Client: The target is a ribbon-helix-helix domain-containing protein, with this sequence: MCNVYVNADPILYESRTRALRIHGVVTTVRLENLFWDVLQEIANREDVTTTQFVVKLHDELIALRGEEPLNFASFLRVCCLRYLSTSAARNEAAGDVPLNAPFQPRVVKKAV

The starting binder is: MNLEALSIDELLRVGGEAFDRIDEILDSDSGSPPPPEDEEIANYFRRRAARLWQERRGLRSSSRRRAQ

The predicted pose of the binder on its target:
């Protein structure tokens, strides 16, 4: 109890609500800044905006389940943690060879 | 519940369920607080995600690496 680690910057845990236009319908989503930051990173890797990525996830979820999600914010949080846990498993065992994924690399070995 | 013993897959499931219950209570506008156990699960979920996020953003953060 006395030695509980201090959490990350408290602003990461503050919630922000964003209005998203999903196929002409405005949907509000409330998430902690931490998860907005993660969604933004994923979207950047996919070369889309955060809104475009969230809409894509929404469409995929509806296609899979056939109906609107009960709690889309909870689904987004789960996607974020899954992404982070998967990305943390990446390993640069190939030495200094750059990433094979063409995000914004210097095109070192990939140009080969 | 022993949160430190949860695997990632388990945390994903129980965390999602905790957030659902918290949001349902808050949306009801009943004034009832969410169950303390659900709040603890949600907080652990946030802390686990924040730890991974910080590792990712600060791969060479000496102060963080030393603290862990």
């Amino acid at each position: 109890m006395c030695n509980v680690y201090v959490n990350a910057d408290p602003i990461l845990y503050e919630s922000r609500t964003r209005a998203l236009r999903i196929h002409g319908v405005v949907t509000t989503v409330r998430l902690e800044n931490l998860f907005w930051d993660v969604l933004q990173e994923i979207a950047n890797r996919e070369d889309v905006t955060t809104t475009q990525f969230v809409v894509k996830l929404h469409d995929e979820l509806i296609a899979l389940r056939g109906e609107e999600p009960l709690n889309f914010a909870s689904f987004l949080r789960v996607c974020c943690l899954r992404y982070l846990s998967t990305s943390a498993a990446r390993n640069e065992a190939a030495g200094d060879v750059p990433l094979n994924a063409p995000f914004q690399p210097r095109v070192v070995k990939k140009a080969v | 519940m022993n949160l430190e013993a949860l695997s990632i897959d388990e945390l994903l499931r129980v965390g999602g369920e905790a957030f659902d219950r918290i949001d349902e209570i808050l949306d009801s506008d009943s004034g009832s607080p969410p169950p303390p156990e659900d709040e603890e699960i949600a907080n652990y979920f946030r802390r686990r995600a924040a730890r991974l996020w910080q590792e990712r953003r600060g791969l060479r953060s000496s102060s963080r690496r030393r603290a862990q």

Consultant: Every structure and binding outcome we discuss is a computational prediction, and none comes from an assay.

Client: With the starting binder as the reference, does combining asparagine in place of Phe19, tyrosine in place of Leu26 and methionine in place of Arg56 do anything to binding?

Consultant: Yes, it weakens predicted binding. In the binder's first helix, Phe19 packs against the target's Ser74 and Arg77, which asparagine only grazes, and position 26 goes from marginal contact to none. In the second helix, methionine keeps some packing but loses the salt bridge to target Glu41, which binder Arg60 takes up. No single mutation can be blamed.

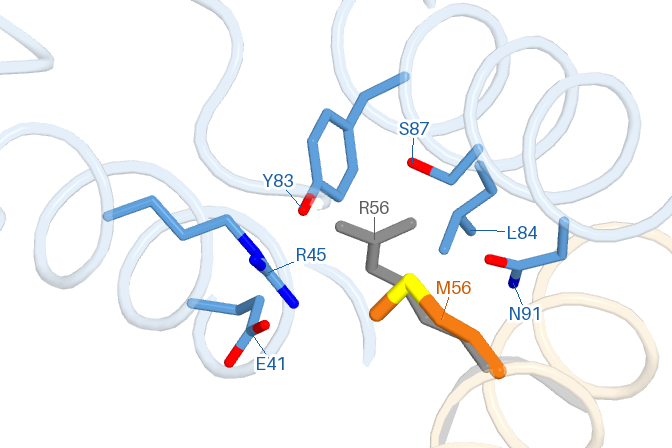
Methionine in place of Arg56 near target Glu41, Arg45, Tyr83 and Leu84, with the old side chain gray, the new one orange and target residues blue. Throughout, dashed lines are the polar contacts of just the one model drawn; the text goes by what most predictions agree on, which may be fewer bonds.

Client: Label the variant with alanine in place of Ser62 as gain, loss or neutral.

Consultant: Neutral, as predicted. This position is in the binder's third helix, and neither side chain makes lasting contact with the target.

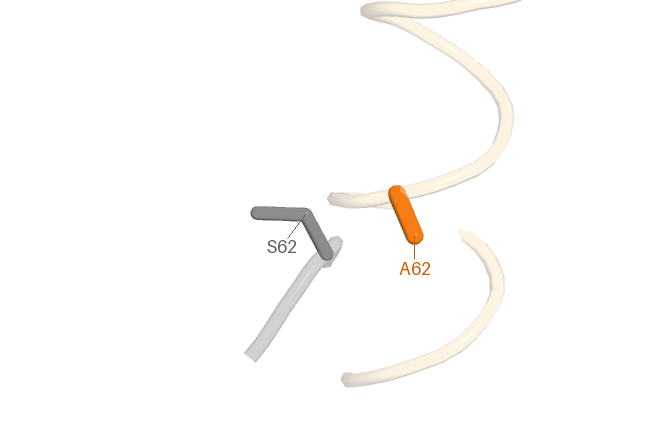
Alanine in place of Ser62, with no target residue close enough to draw.

Client: Does lysine in place of Arg56 cost us anything?

Consultant: No, predicted binding holds. Lysine keeps the packing on target Glu41 and Tyr83 and the salt bridge to Glu41. It loses the hydrogen bonds to Tyr83 and Ser87, but also the close approach to the target's like-charged Arg45, so these effects may cancel. We keep arginine.

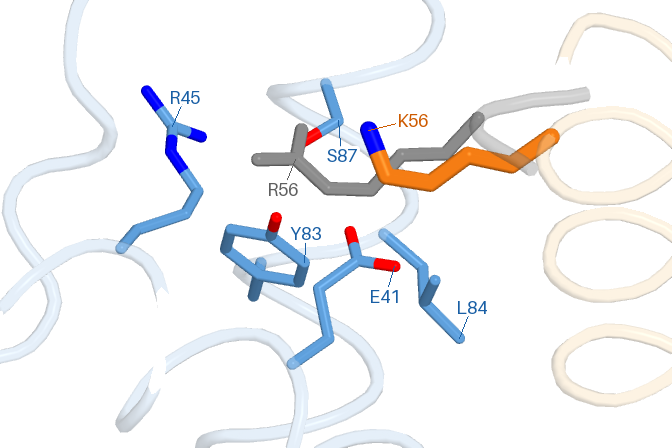
Lysine in place of Arg56, beside target Glu41, Arg45, Tyr83 and Ser87.

Client: I'm curious whether serine in place of Asp20 leaves the target bound more firmly.

Consultant: Yes, more firmly in the model. Asp20, in the first helix, hydrogen-bonds to target Asn71 and Ser74. Serine keeps a bond to Ser74 and packs against Asn71, while binder Asp23 loses its bond to Asn71. A small, uncharged residue may be easier to bury here than a carboxylate. This variant becomes the reference.

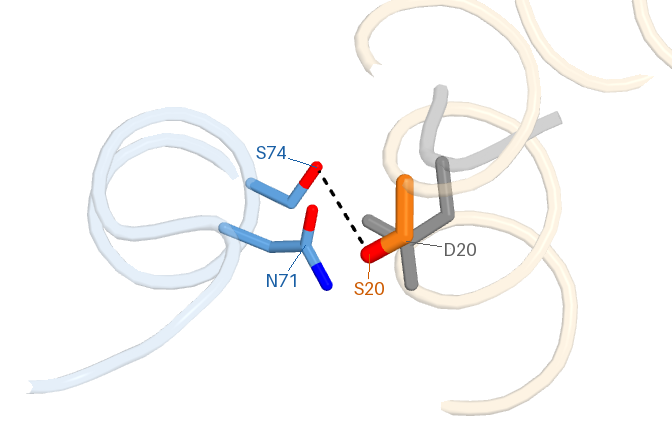
Serine in place of Asp20, beside target Asn71 and Ser74.

Client: True or false: tryptophan in place of Leu12, histidine in place of Phe19 and valine in place of Arg48 together favor binding.

Consultant: False; they are predicted to disfavor it strongly. The contacts hardly explain why. Position 12 still packs on target Val78, Leu81 and Arg82, position 19 still meets Arg77, and position 48 still just brushes Leu81. Tryptophan may be too bulky or histidine too polar, but their effects can't be separated.

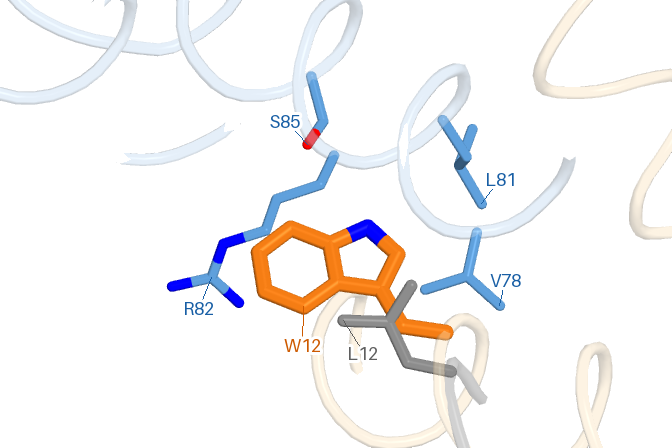
Tryptophan in place of Leu12, with target Val78, Leu81, Arg82 and Ser85.

Client: Is the variant with tryptophan in place of Asp9, leucine in place of Phe45 and tryptophan in place of Ala50 an improvement?

Consultant: No, it's a predicted step backward. Binder Phe45 spans target Phe35, Arg77 and Leu81, whereas leucine reaches only Leu81. Trp9 finds target Arg82, and Trp50 trades target Tyr13 for Ile11, Leu12 and Leu34. The binder shifts, and its Leu11 and Leu52 lose packing, so the added bulk may disturb the existing fit.

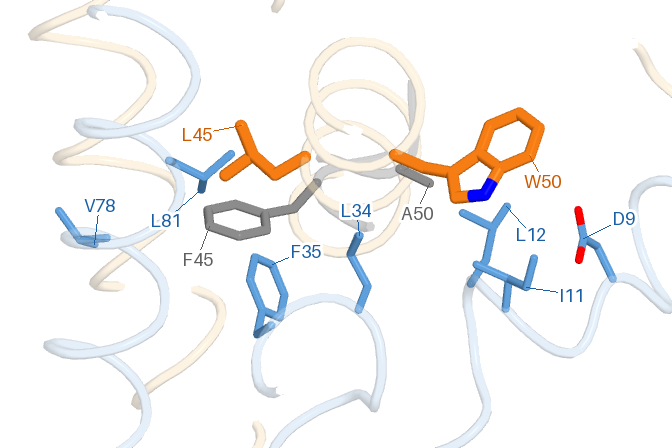
Tryptophan in place of Ala50 and leucine in place of Phe45, with target Ile11, Leu12, Leu34, Phe35 and Leu81.

Client: Does tyrosine in place of Arg66 do anything to binding?

Consultant: Not really, the prediction is neutral. Neither residue engages the target steadily from this loop near the binder's end.

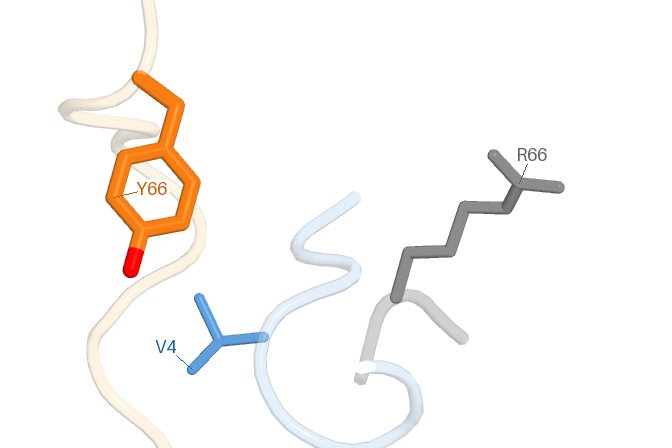
Tyrosine in place of Arg66 near target Val4, with the old binder overlaid on the new pose.

Client: Gain, loss or neutral for valine in place of Ile8?

Consultant: Neutral in the model. Ile8, in the first helix, rests against target Ser85. The shorter valine scarcely reaches it, and binder Leu52 also loses that contact, which suggests packing on Ser85 contributes little. Isoleucine stays.

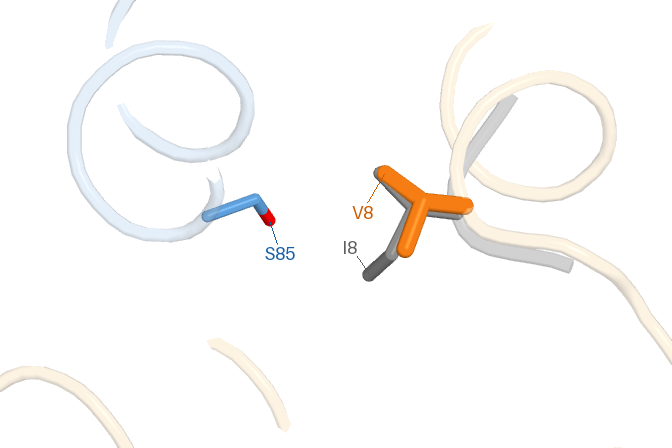
Valine in place of Ile8, beside target Ser85.

Client: Do asparagine in place of Ser20, leucine in place of Arg46 and methionine in place of Leu52 cost us anything together?

Consultant: Yes, much predicted binding is lost. Leu46 packs on target Tyr13, Glu32 and Phe35 but cannot form arginine's salt bridge to Glu32. Asn20 hydrogen-bonds to target Asn71 and Ser74, as the original aspartate does, and Met52 adds contact with Leu81. The missing charge pair and the reversal toward a larger residue at 20 are both plausible causes.

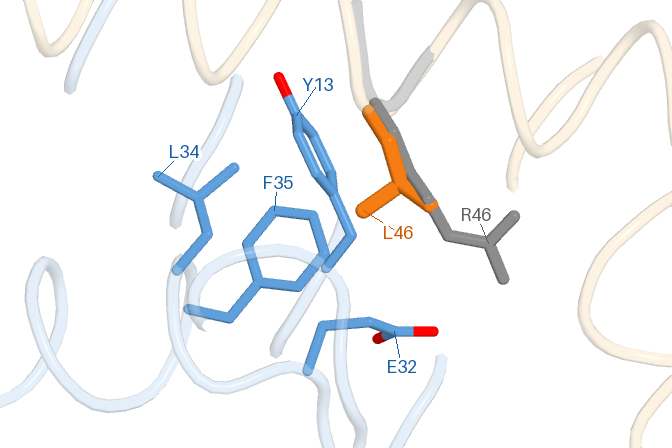
Leucine in place of Arg46, with target Tyr13, Glu32, Leu34 and Phe35.

Client: Would arginine in place of Leu11 hold the target more firmly?

Consultant: No, less firmly, by prediction. Binder Leu11 packs on target Leu81, while arginine finds no stable partner. Binder Ile8 and Phe45 also lose contacts, and new ones elsewhere, including a salt bridge from binder Asp9 to target Arg82, don't compensate. A charge probably suits this hydrophobic spot poorly.

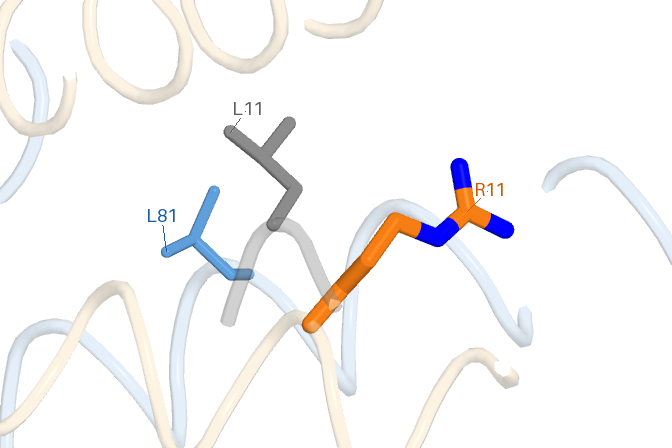
Arginine in place of Leu11, near target Leu81.

Client: True or false: isoleucine in place of Leu11 favors binding.

Consultant: False; predicted binding is unaffected. Isoleucine only skims target Leu81, but binder Ile8 now packs there. Alongside the arginine result, this suggests that hydrophobic character matters more than exact shape. Leucine stays.

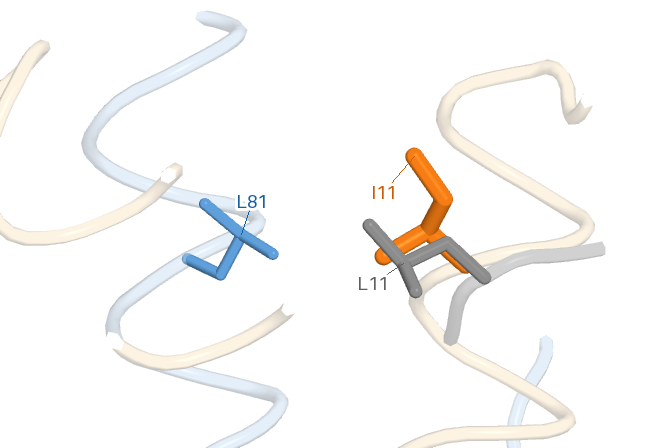
Isoleucine in place of Leu11, near target Leu81.

Client: Do isoleucine in place of Leu26, glutamate in place of Ala49 and glutamate in place of Ala50 improve on the reference?

Consultant: No, they are a large predicted step backward. Position 26 remains marginal. Ala49, in the second helix, sits against target Phe35, and glutamate pushes a charge among Leu34, Phe35, Cys80, Leu81 and Leu84. Glu50 hydrogen-bonds to target Tyr13, but the binder shifts and its Ser20 loses the bond to Ser74. Burying that charge is a likely cause, though it isn't tested alone.

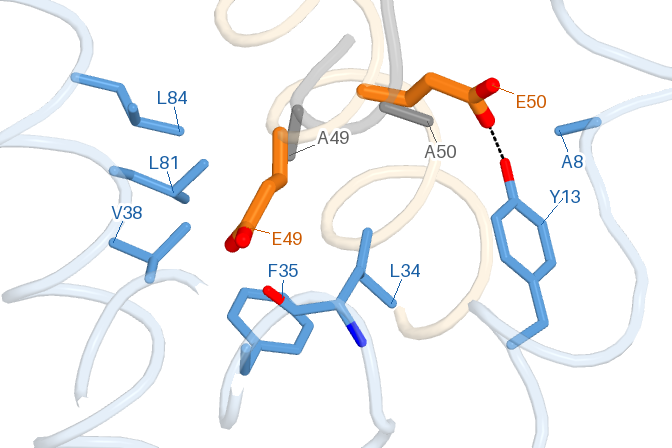
Glutamate in place of both Ala49 and Ala50, with target Tyr13, Leu34, Phe35, Leu81 and Leu84.

Client: Does combining aspartate in place of Leu12, methionine in place of Ala49 and glycine in place of Trp53 affect binding?

Consultant: Yes, it greatly weakens predicted binding. Binder Trp53 covers target Leu34, Asp37, Val38, Glu41 and Leu84. Glycine leaves that surface almost bare and tends to destabilize helices, and binder Arg56 loses its packing too. Asp12 gains a salt bridge to target Arg82 but gives up Leu81, while Met49 reaches further into the hydrophobic patch. Losing the tryptophan probably matters, although the blame may be shared.

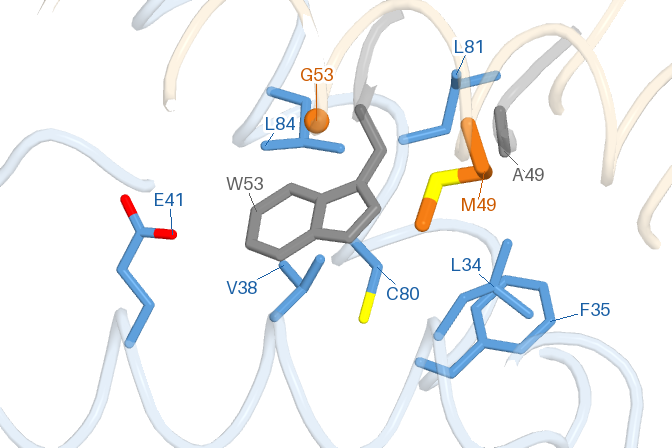
Methionine in place of Ala49 and glycine in place of Trp53, with target Leu34, Phe35, Val38, Glu41 and Leu84.

Client: How would you label phenylalanine in place of Leu52: gain, loss or neutral?

Consultant: Neutral, as computed. The ring keeps leucine's contacts with target Leu84 and Ser85 and adds Leu81 and Ala88. There seems to be room for it but no benefit, so leucine stays.

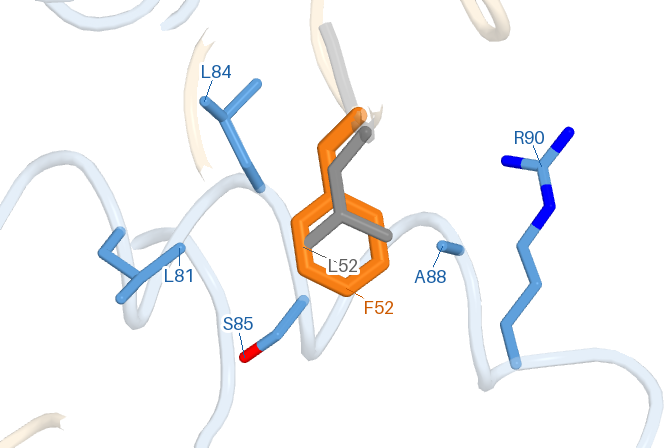
Phenylalanine in place of Leu52, with target Leu81, Leu84, Ser85 and Ala88.

Client: Is there a cost to combining methionine in place of Leu12, leucine in place of Asp23 and isoleucine in place of Arg48?

Consultant: Yes, a large predicted loss. Binder Asp23 forms salt bridges with target Arg30 and Arg77, whereas leucine merely packs on Asn71. Met12 loses target Val78, and position 48 stays peripheral. Leaving the arginines without their acidic partner could be costly, but this variant doesn't isolate that.

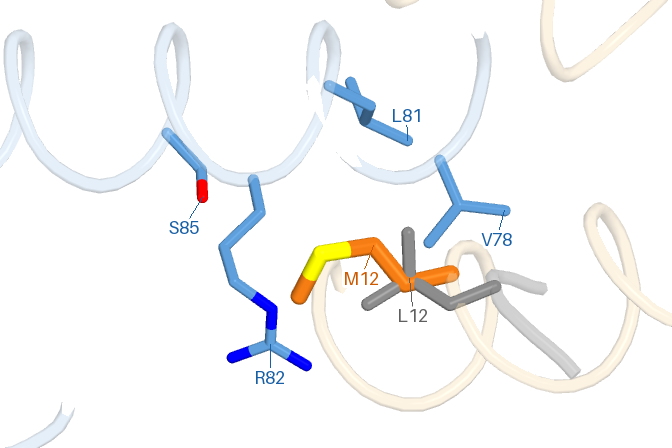
Methionine in place of Leu12, with target Val78, Leu81, Arg82 and Ser85.

Client: I'd like to know whether proline in place of Glu4, threonine in place of Ser7 and glutamate in place of Leu59 tighten binding.

Consultant: Yes, binding is predicted to be firmer, and this variant becomes the reference. Positions 4 and 7 lie in the binder's opening loop and 59 in its second helix. None has a steady target contact before or after, so the contacts don't explain the gain, and no single mutation earns the credit.

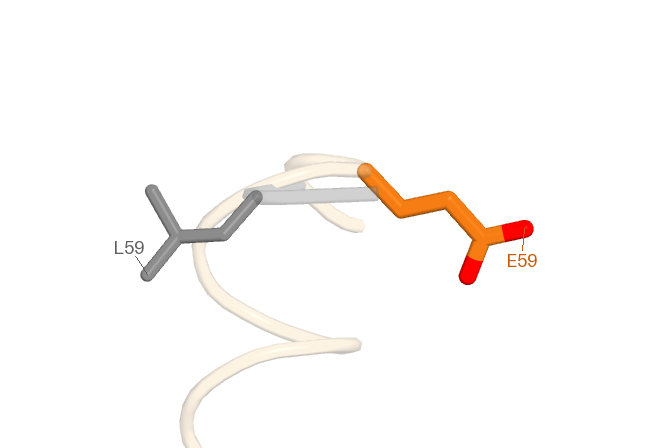
Glutamate in place of Leu59, with the old binder overlaid on the new pose and no target residue close enough to draw.

Client: True or false: methionine in place of Arg46 favors binding.

Consultant: False; it is predicted to disfavor binding. Methionine keeps the packing on target Tyr13 and Glu32 and adds Leu34 and Phe35, but the salt bridge to Glu32 disappears. Binder Phe19 and Ala49 also lose contacts. Consistent with the earlier leucine variant, extra hydrophobic contact seems a poor substitute for this charge pair.

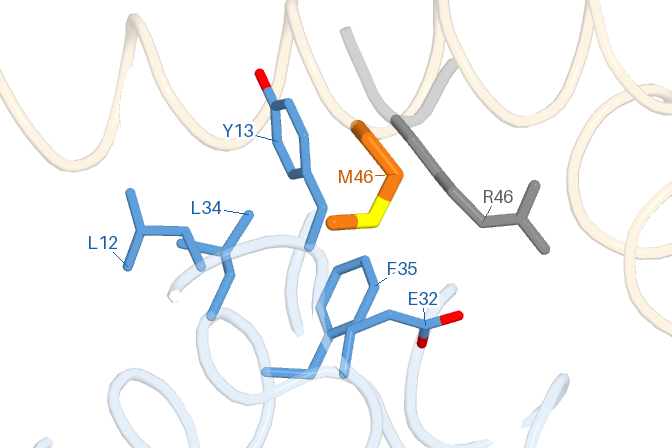
Methionine in place of Arg46, with target Tyr13, Glu32, Leu34 and Phe35.

Client: Which design is best overall?

Consultant: The one carrying Pro4, Thr7, Ser20 and Glu59. It is predicted to bind far better than the starting binder, with a confidently modelled interface. Its sequence is: MNLPALTIDELLRVGGEAFSRIDEILDSDSGSPPPPEDEEIANYFRRRAARLWQERRGERSSSRRRAQ

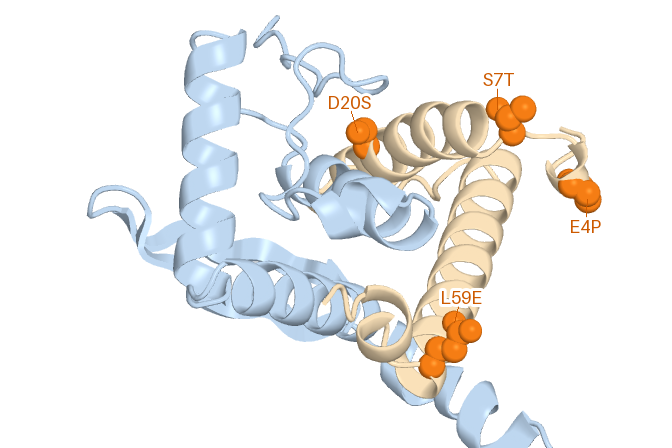
The final complex, with the target pale blue, the binder pale orange and side chains that differ from the start as orange spheres.

Client: So what does this target want from a binder?

Consultant: The predictions favor two helices covering a hydrophobic surface, with polar partners around it. Binder Leu11, Leu12 and Phe45 converge on target Leu81, Phe19 lies against Arg77, and Trp53 covers Leu34, Val38 and Leu84. Around these, they favor arginine at binder position 46 for target Glu32, arginine or lysine at 56 for Glu41, aspartate at 23 for Arg77, and a small serine at 20 beside Asn71 and Ser74. Binder positions 8, 11 and 52 tolerate the hydrophobic swaps tried.

They disfavor arginine at binder position 11 and trading the charge at 46 for hydrophobic bulk. More tentatively, since these mutations come only in combinations, they argue against shrinking the aromatics at 19, 45 and 53, replacing Leu12 or Asp23, and putting large or charged residues at 49 and 50.